# Single-residue changes in a helical minibinder against a zinc ribbon domain-containing protein

The target is a zinc ribbon domain-containing protein from *Ferrimicrobium acidiphilum*; the sequence used may be only one domain of it. The binder is a minibinder of 73 residues. Every structure and every ranking described here is a computer prediction; none comes from a binding experiment.

Target sequence: KSKKISRLCSSWARNENQERITVHANVGGSGIKTVNAAYSSQTCPDPTCGYLHSDNRHGDMFHCRNPYWECNWQGYVDHVAAMNLKLRIEDHEINRFTPYREGKKILEERFLRRL

Starting design: MTRDEAIRRHVADARDLFLRTGRTEAAARMTPARLRALLAPEGDFDPNTPEGQRILQRGIKRLMREILRELDQ

Predicted structure:
Amino acid sequence: KSKKISRLCSSWARNENQERITVHANVGGSGIKTVNAAYSSQTCPDPTCGYLHSDNRHGDMFHCRNPYWECNWQGYVDHVAAMNLKLRIEDHEINRFTPYREGKKILEERFLRRL
Amino acid sequence: MTRDEAIRRHVADARDLFLRTGRTEAAARMTPARLRALLAPEGDFDPNTPEGQRILQRGIKRLMREILRELDQ
Repeated sequence: KSKKISRLCSSWARNENQERITVHANVGGSGIKTVNAAYSSQTCPDPTCGYLHSDNRHGDMFHCRNPYWECNWQGYVDHVAAMNLKLRIEDHEINRFTPYREGKKILEERFLRRL
Repeated sequence: MTRDEAIRRHVADARDLFLRTGRTEAAARMTPARLRALLAPEGDFDPNTPEGQRILQRGIKRLMREILRELDQ
């Protein structure tokens, strides 16, 4: 059976102002989920990387600037944000109750664990 | 950029990451002297080349991992 993400809001990625985003998710019969969009446009979506830095984003384009190994992921910022938001749907640590400061810390901790 | 400048910059960046993740002891152990010592076998490499950048990347990553192991983190 297929899973659907019925809507992703891309406008938050351009402003770096982080808000809770409501997405439609048909995952296991779940209806609407509110996800934490913290740093979704600045975090490398590669599951083996996850480097978070404001320098990853330049206008509409994302280029991972991971200084610790060659990641080289690149693409459109809106695509990056959508990929990270999909991950947030099932993210039990970075959820609608997580302050953005704690979300950033968690993302950076995850990156460190991949060293 | 000189090798010493590149070492200091990489150490500063790594120290900042440790601090942002609450690892003040790891940040304190993250020093230019340690990275310089770790990189000594690489000789006098040019940091402005892709090869030199790879040497620095591997070195800083290895040092960070070593420090985390020292602190059981």

The starting design sits on two neighbouring parts of the target: a loop running from Asn66 to Glu70, and the C-terminal helix with the chain's last residue, Leu115. Two binder helices make most of the contact. On helix 1, Leu17 packs against target Tyr68, Phe111 and Leu112, Phe18 and Thr21 also meet Leu112, and Arg20 forms a salt bridge with target Glu108 while lying close to the like-charged Lys104. Just beyond this helix, Arg23 pairs with target Glu109. On helix 4, Gln57, Ile60, Lys61 and Met64 cover the loop around Tyr68 and Trp69, Lys61 and Met64 also reach Leu115, and the Arg65 side chain hydrogen-bonds to the backbone of Leu115. The surface is therefore mixed: greasy and aromatic in places, charged in others.

Each design below makes one change to the incumbent, the best-ranked design so far, and is compared with it.

1. The first change is Lys61Arg, on binder helix 4. The lysine packs on target Trp69 and Leu115, with its positive charge near the end of the target chain. With arginine there, the design ranks far better and becomes the incumbent. Arg61 keeps both packing contacts, and its side chain adds a hydrogen bond to the backbone of target Arg114. A likely reason is that arginine keeps the positive charge and much of the reach of lysine while offering more ways to hydrogen-bond.

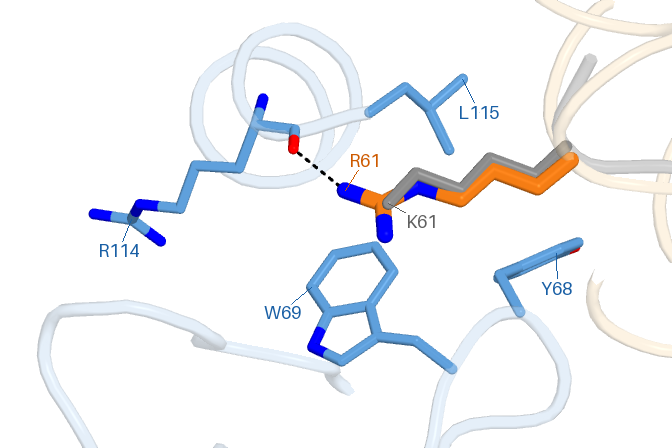
Close-up of Lys61Arg, with the old side chain in gray, the new one in orange and target residues Tyr68, Trp69, Arg114 and Leu115 in blue. In every panel, a dashed line is a polar contact in that particular model; the text goes by what most predictions agree on, which may be fewer bonds.

2. Arg54Tyr is made near the start of helix 4, where the incumbent's arginine forms a salt bridge with target Glu70. This design ranks worse, and the incumbent stays. Tyr54 makes no steady contact with the target, and a hydrogen bond from the backbone of binder Asp13 to target Tyr68 disappears as well. Tyrosine is uncharged at ordinary pH and cannot replace the salt bridge, which may explain part of the predicted loss; the change at Asp13 clouds the picture.

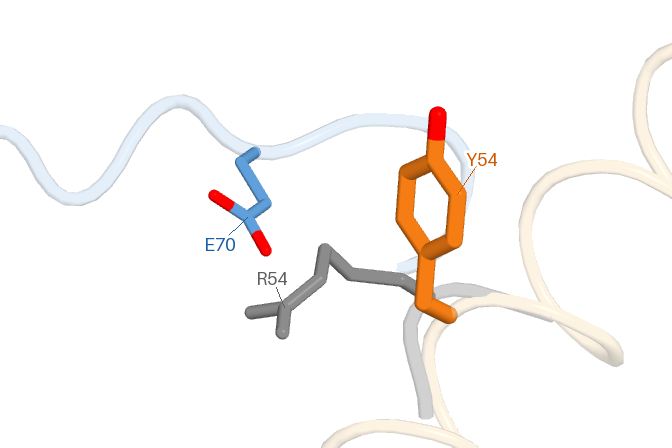
Close-up of Arg54Tyr, with target residue Glu70.

3. Arg61Met returns to the position beside target Trp69 and Leu115, where the incumbent's arginine also holds the backbone of Arg114. Computed binding goes down by a large margin, so Arg61 is kept. Met61 packs on Tyr68 and Trp69 but loses Leu115 and the hydrogen bond, and the Asp13 backbone contact with Tyr68 is lost too. Methionine is flexible and greasy but has no charge and no group suited to replacing arginine's hydrogen bond, a plausible source of the drop.

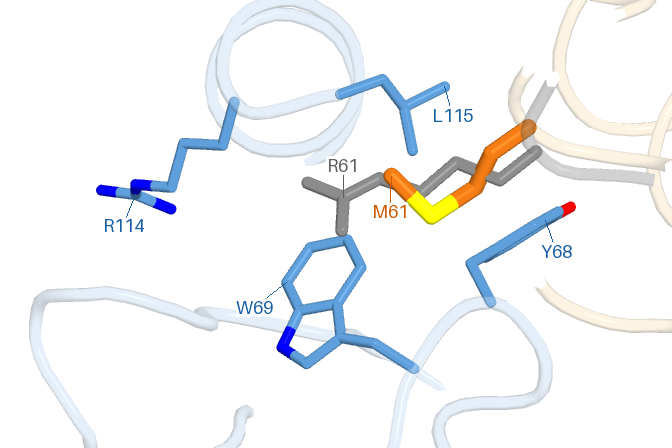
Close-up of Arg61Met, with target residues Tyr68, Trp69, Arg114 and Leu115.

4. Met64Trp lies about one helical turn further along helix 4. The methionine packs on target Tyr68 and Leu115, and the change puts a large, rigid aromatic side chain in place of a slim, flexible one. The tryptophan design is expected to be a much weaker binder, and the incumbent is unchanged. The model no longer places the two proteins together with confidence, so there are no new contacts to interpret. Tryptophan's bulk may be more than this spot accepts.

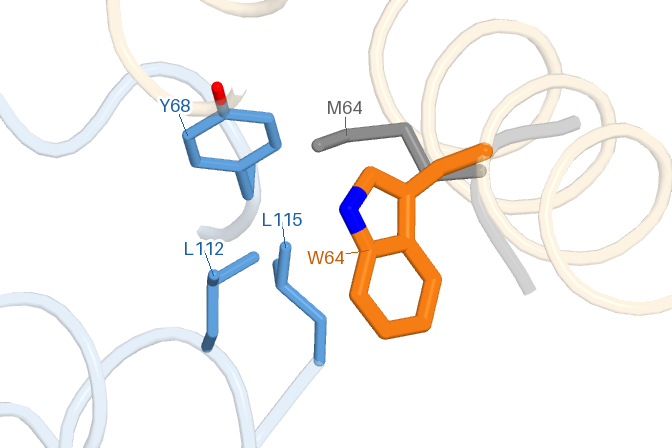
Close-up of Met64Trp, with target residues Tyr68, Leu112 and Leu115.

5. Gln57Pro alters the helix 4 residue that lies along the target loop, packing on Pro67, Tyr68 and Trp69. The change is predicted to be deleterious, and glutamine remains. Pro57 touches only Tyr68. Proline is shorter, lacks the amide side chain and fits poorly within a helix, so either the lost contact or a strained helix could be responsible.

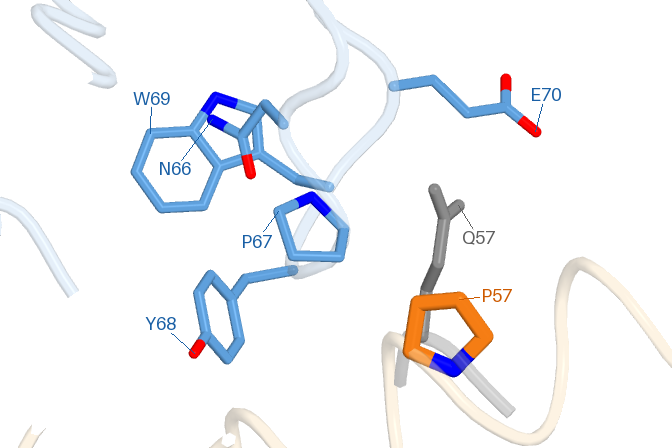
Close-up of Gln57Pro, with target residues Asn66, Pro67, Tyr68, Trp69 and Glu70.

6. Asp13Gly, on helix 1, removes a side chain altogether. In the incumbent, it is the backbone of Asp13, not its acidic group, that hydrogen-bonds to target Tyr68. The glycine design ranks better and is the new incumbent, carrying Asp13Gly together with Lys61Arg. Gly13 has only a marginal contact with Tyr68, yet on helix 4 the Gln57 side chain now hydrogen-bonds to the backbone of target Asn66, and Arg61 packs on Tyr68 as well. These gains may outweigh the lost hydrogen bond, though the contacts do not show how the glycine brings them about.

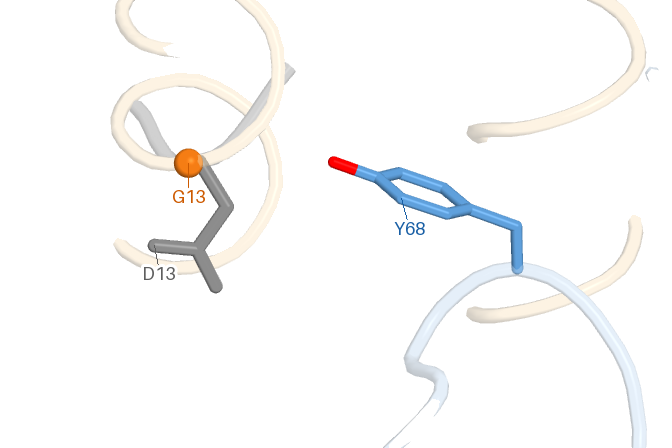
Close-up of Asp13Gly, with target residue Tyr68.

7. Arg61Asn shortens the side chain that, in the new incumbent, packs on target Tyr68, Trp69 and Leu115 and hydrogen-bonds to the backbone of Arg114. The design ranks far worse and is set aside. No reliable placement on the target is predicted. Asparagine is polar and can hydrogen-bond, but it is much shorter than arginine and uncharged, so it probably cannot cover the same surface.

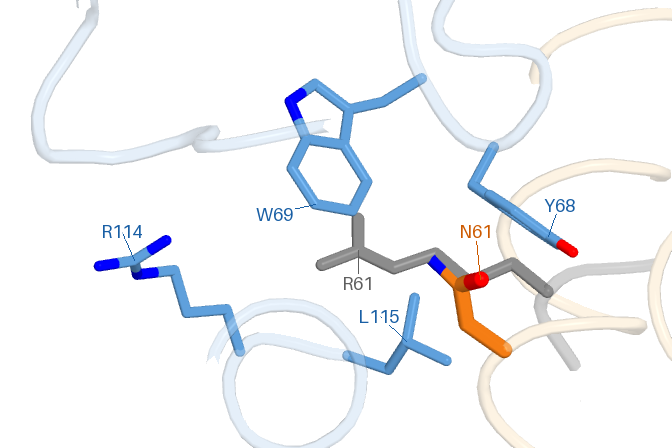
Close-up of Arg61Asn, with target residues Tyr68, Trp69, Arg114 and Leu115.

8. Arg61Met is made once more, this time in the presence of Gly13, where the arginine has the fuller set of contacts just described. It is again a large predicted loss, and Arg61 stays. Met61 keeps only Leu115. Elsewhere, the Gln57 hydrogen bond to Asn66 goes, as does packing of Arg65 on Leu115. That methionine fares badly in both backgrounds suggests that greasy contact alone does not replace what arginine supplies.

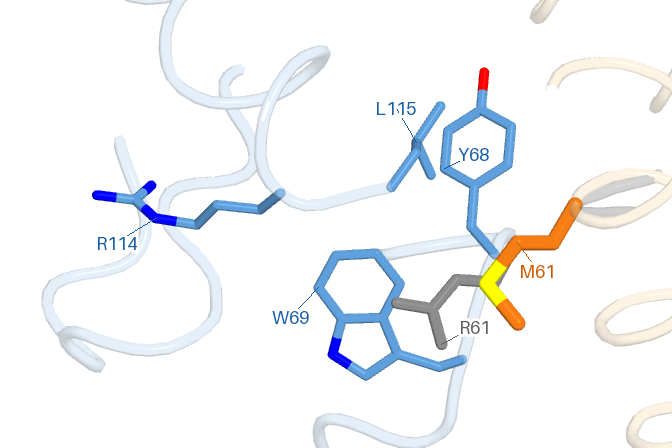
Close-up of Arg61Met in the design carrying Gly13, with target residues Tyr68, Trp69, Arg114 and Leu115.

9. Ala14Gln enlarges a small residue on helix 1 that only grazes target Tyr68, giving it a longer, polar side chain. The design is expected to be a far weaker binder, and alanine is retained. The predicted complex is too uncertain for its contacts to be read. Lack of room for a larger side chain is one possible reason.

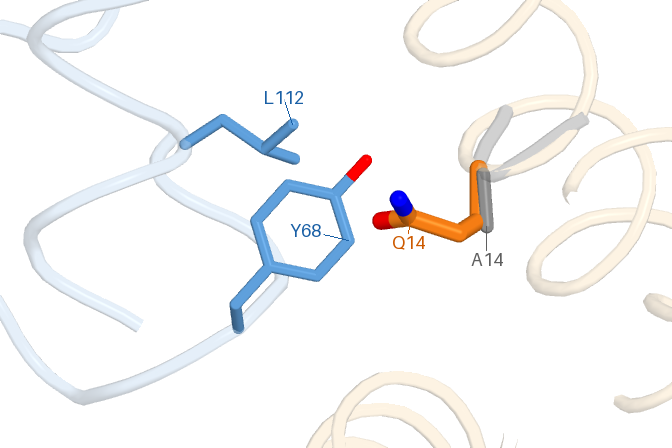
Ala14Gln laid onto the earlier design's pose, with target residues Tyr68 and Leu112.

10. Thr49Ser is a small change in a binder loop, at a residue with no steady contact with the target. It is predicted to be neutral: the design ranks about level with the incumbent, which is kept. Ser49 makes no steady contact either, although the salt bridge between binder Arg54 and target Glu70 is no longer seen. Threonine and serine differ by one methyl group, so a small effect away from the interface is unsurprising.

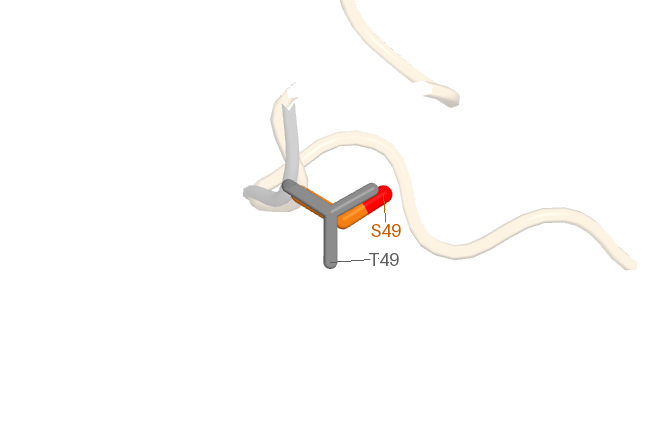
Close-up of Thr49Ser, with no target residue near enough to be drawn.

11. Arg61Glu reverses the charge at the helix 4 position that packs on Tyr68, Trp69 and Leu115 and bonds to the backbone of Arg114, a target residue that is itself positively charged. Computed binding falls sharply, and the arginine is kept. The model gives no dependable arrangement of the complex. Glutamate is shorter than arginine and carries the opposite charge, so it probably cannot reproduce the same combination of packing and hydrogen bonding.

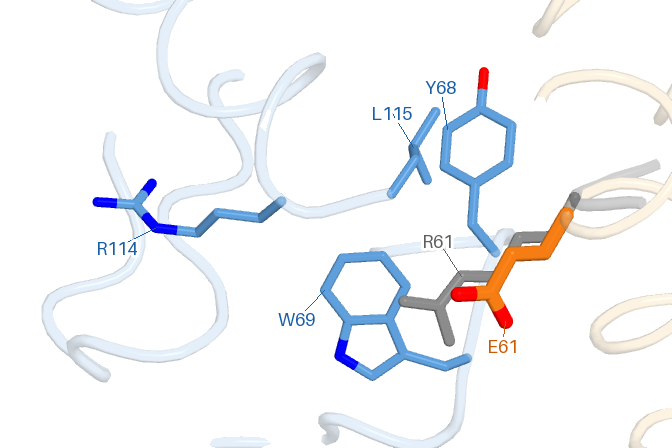
Close-up of Arg61Glu, with target residues Tyr68, Trp69, Arg114 and Leu115.

12. Ala14Trp puts the largest natural side chain at the helix 1 position where alanine makes only slight contact with target Tyr68. The design ranks far worse, leaving the incumbent in place. Once more the docked position is not predicted with confidence. Glutamine and tryptophan differ greatly in polarity but are both much larger than alanine, so limited space is the simplest reading that covers both.

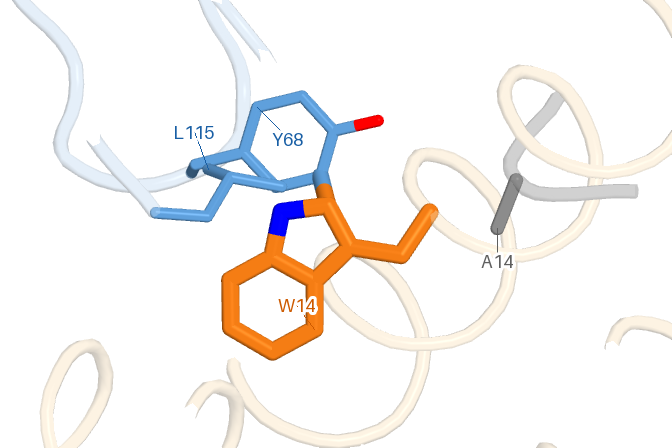
Close-up of Ala14Trp, with target residues Tyr68 and Leu115.

13. Arg23Tyr changes the loop residue just after helix 1, which forms a salt bridge with target Glu109 and packs on Leu112. The outcome is a large predicted loss, and the change is not carried forward. Tyr23 still packs on Leu112 but has no salt bridge. Binder Arg20 also stops packing on Glu108, and the Gln57 hydrogen bond to Asn66 is gone. Losing the positive charge opposite Glu109 is a likely contributor.

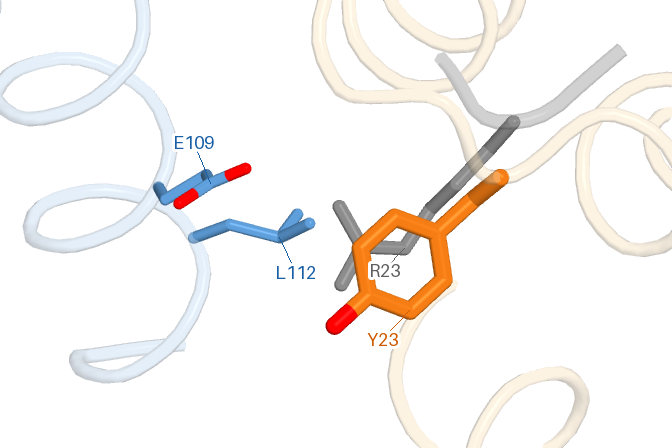
Close-up of Arg23Tyr, with target residues Glu109 and Leu112.

14. Arg23Trp places a larger aromatic residue at the same position, where the incumbent's arginine pairs with Glu109 and packs on Leu112. The design ranks far worse than the incumbent, which stands. Trp23 has only faint contact with Leu112. Thr21 picks up packing on that leucine, while Arg20 loses its packing on Glu108. Like tyrosine, tryptophan carries no charge to pair with Glu109, which fits both results.

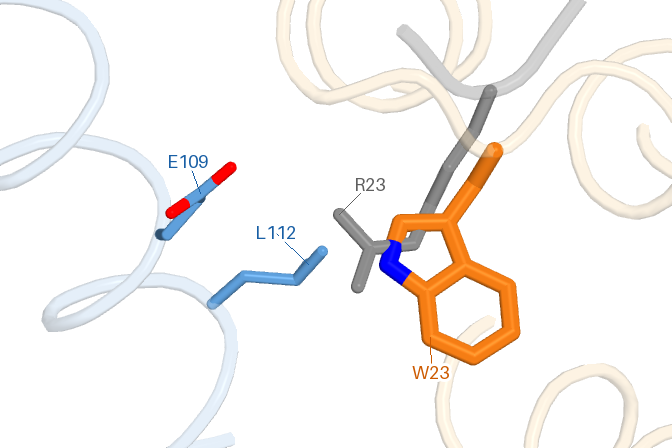
Close-up of Arg23Trp, with target residues Glu109 and Leu112.

15. Phe18Val trims an aromatic residue on helix 1 that packs on target Leu112. The smaller design is expected to bind much more weakly, and Phe18 remains. No confident complex is predicted, so the loss cannot be traced to particular contacts. Valine is still greasy but considerably smaller, and may leave part of the leucine uncovered.

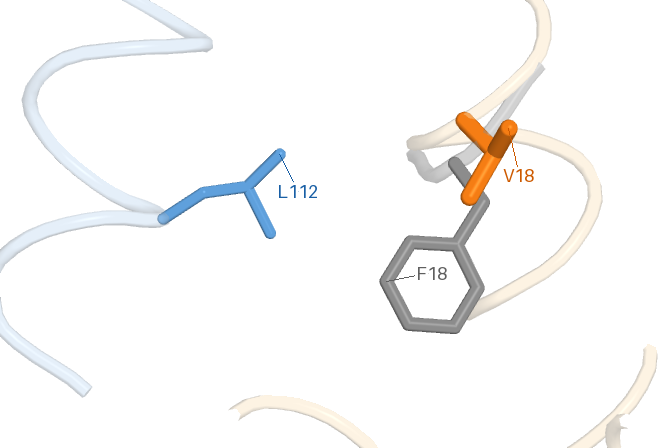
Close-up of Phe18Val, with target residue Leu112.

16. Leu17Met swaps one greasy side chain for another at the centre of the helix 1 contact, where leucine packs on target Tyr68, Glu108, Phe111 and Leu112. The design ranks worse, and leucine is kept. Met17 packs only on Phe111, although nearby Thr21 gains contact with Leu112. The two side chains are similar in polarity but differ in shape, and the leucine seems to suit this surface better.

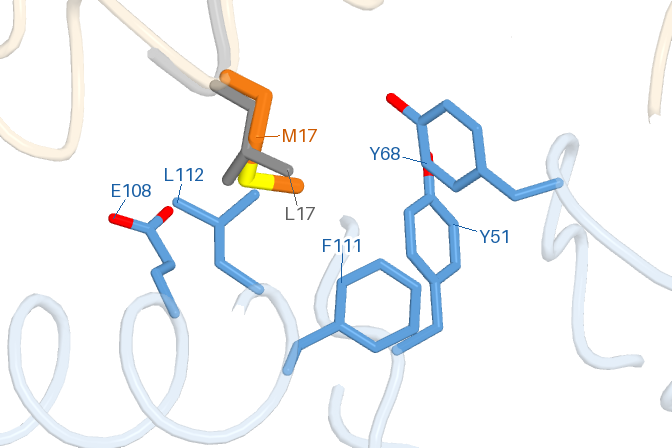
Close-up of Leu17Met, with target residues Tyr51, Tyr68, Glu108, Phe111 and Leu112.

17. Leu17Tyr places an aromatic ring with a polar hydroxyl at that same position, in place of the leucine touching Tyr68, Glu108, Phe111 and Leu112. It is predicted to be strongly deleterious and is not adopted. Tyr17 retains every one of those contacts except Tyr68. Thr21 gains Leu112, but Arg20 loses its packing on Glu108 and Gln57 its hydrogen bond to Asn66. Tyrosine's greater size and polarity may disturb the fit; contact lost at Tyr68 is common to both replacements of Leu17.

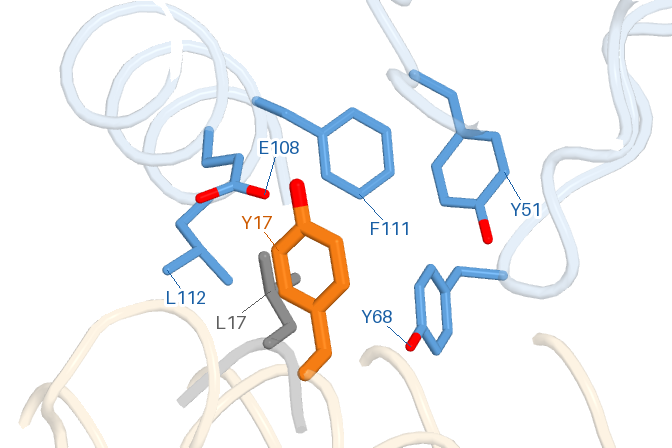
Close-up of Leu17Tyr, with target residues Tyr51, Tyr68, Glu108, Phe111 and Leu112.

18. Leu68Gln lies towards the end of helix 4, where leucine makes only light contact with target Leu115. The change brings a predicted loss, and the incumbent holds. Gln68 lightly touches both Leu112 and Leu115, and Thr21 gains packing on Leu112, so the contacts alone do not explain the result. A polar amide facing two leucines is a less natural match than a greasy side chain, which may matter.

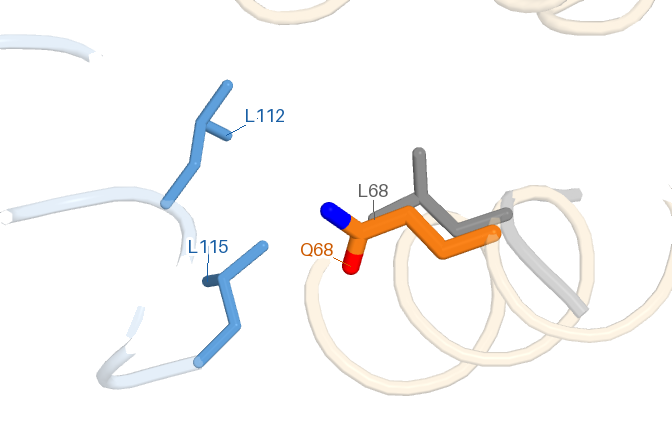
Close-up of Leu68Gln, with target residues Leu112 and Leu115.

19. Arg20Ser replaces a long, charged residue on helix 1 with a short, polar one. Arg20 packs on target Glu108 and forms a salt bridge with it, but also sits near the positive charge of Lys104. The serine design is expected to be a stronger binder and becomes the incumbent. Ser20 hydrogen-bonds to Glu108, and Thr21 now packs on Glu109 and Leu112. In exchange, Arg23 loses its packing on Leu112 and Arg54 its salt bridge with Glu70. Relief from the like charge of Lys104 may help pay for the lost salt bridge at position 20.

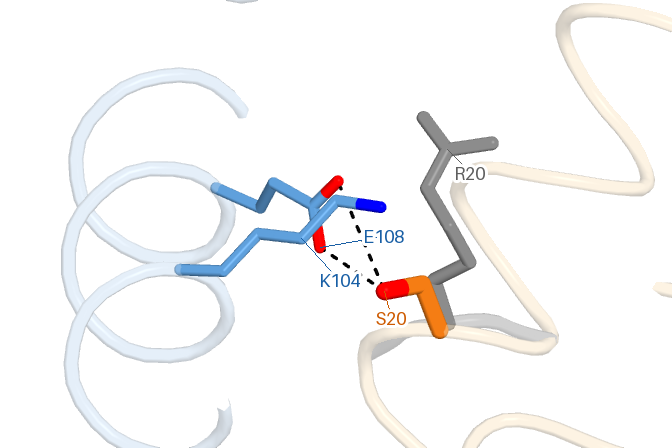
Close-up of Arg20Ser, with target residues Lys104 and Glu108.

The best design overall is therefore the one carrying Asp13Gly + Arg20Ser + Lys61Arg. It ranks far better than the starting design, and its interface is predicted with confidence.

Final design: MTRDEAIRRHVAGARDLFLSTGRTEAAARMTPARLRALLAPEGDFDPNTPEGQRILQRGIRRLMREILRELDQ

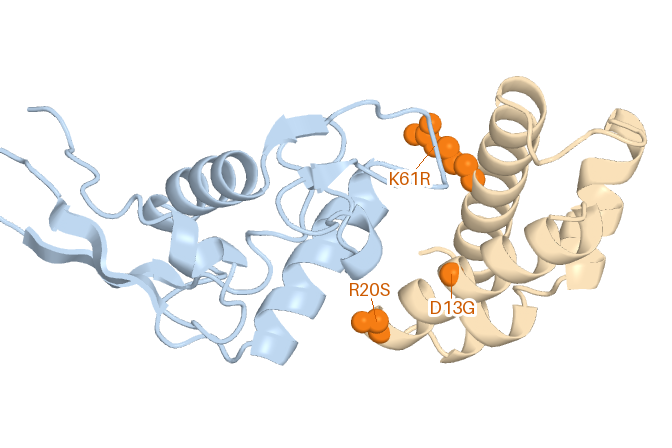
The whole final complex, with the target in pale blue, the binder in pale orange and the side chains that differ from the start as orange spheres.

What this target wants from a binder, as far as these predictions go, is a close-fitting greasy contact framed by a few well-placed polar ones. Position 61 gives the clearest lesson. The predictions favor arginine, which spans Tyr68, Trp69 and Leu115 while hydrogen-bonding to the backbone of Arg114. Lysine ranks far lower, as do methionine, asparagine and glutamate, so neither positive charge, greasiness nor polarity alone appears sufficient.

On helix 1, the predictions favor leucine at position 17, against Tyr68, Phe111 and Leu112, and phenylalanine rather than valine at 18. Position 14 is best left small, since both larger residues tried there fare badly. Glycine is favored over aspartate at 13, for reasons the contacts only partly show. At 20, a short polar serine facing Glu108 is preferred to an arginine that also lies near Lys104. Position 23, just past the helix, calls for arginine to pair with Glu109; neither aromatic residue makes up for it.

On helix 4, methionine at 64 suits the contact with Tyr68 and Leu115 better than tryptophan, glutamine at 57 is preferred to proline along the loop, and leucine at 68 to glutamine. The role of Arg54 is less certain: tyrosine there ranks worse, yet the salt bridge with Glu70 is also missing from the neutral Thr49Ser design and from the final one. Ile60 and Arg65 contact the target in both the starting and final designs but were never changed, so their importance is untested.

The things to avoid, on these predictions, are extra bulk at 14 and 64, loss of the arginine at 23 or 61, and the assumption that a larger or greasier side chain will always improve predicted binding. Most of these preferences rest on one or two substitutions, and all of them await experiment.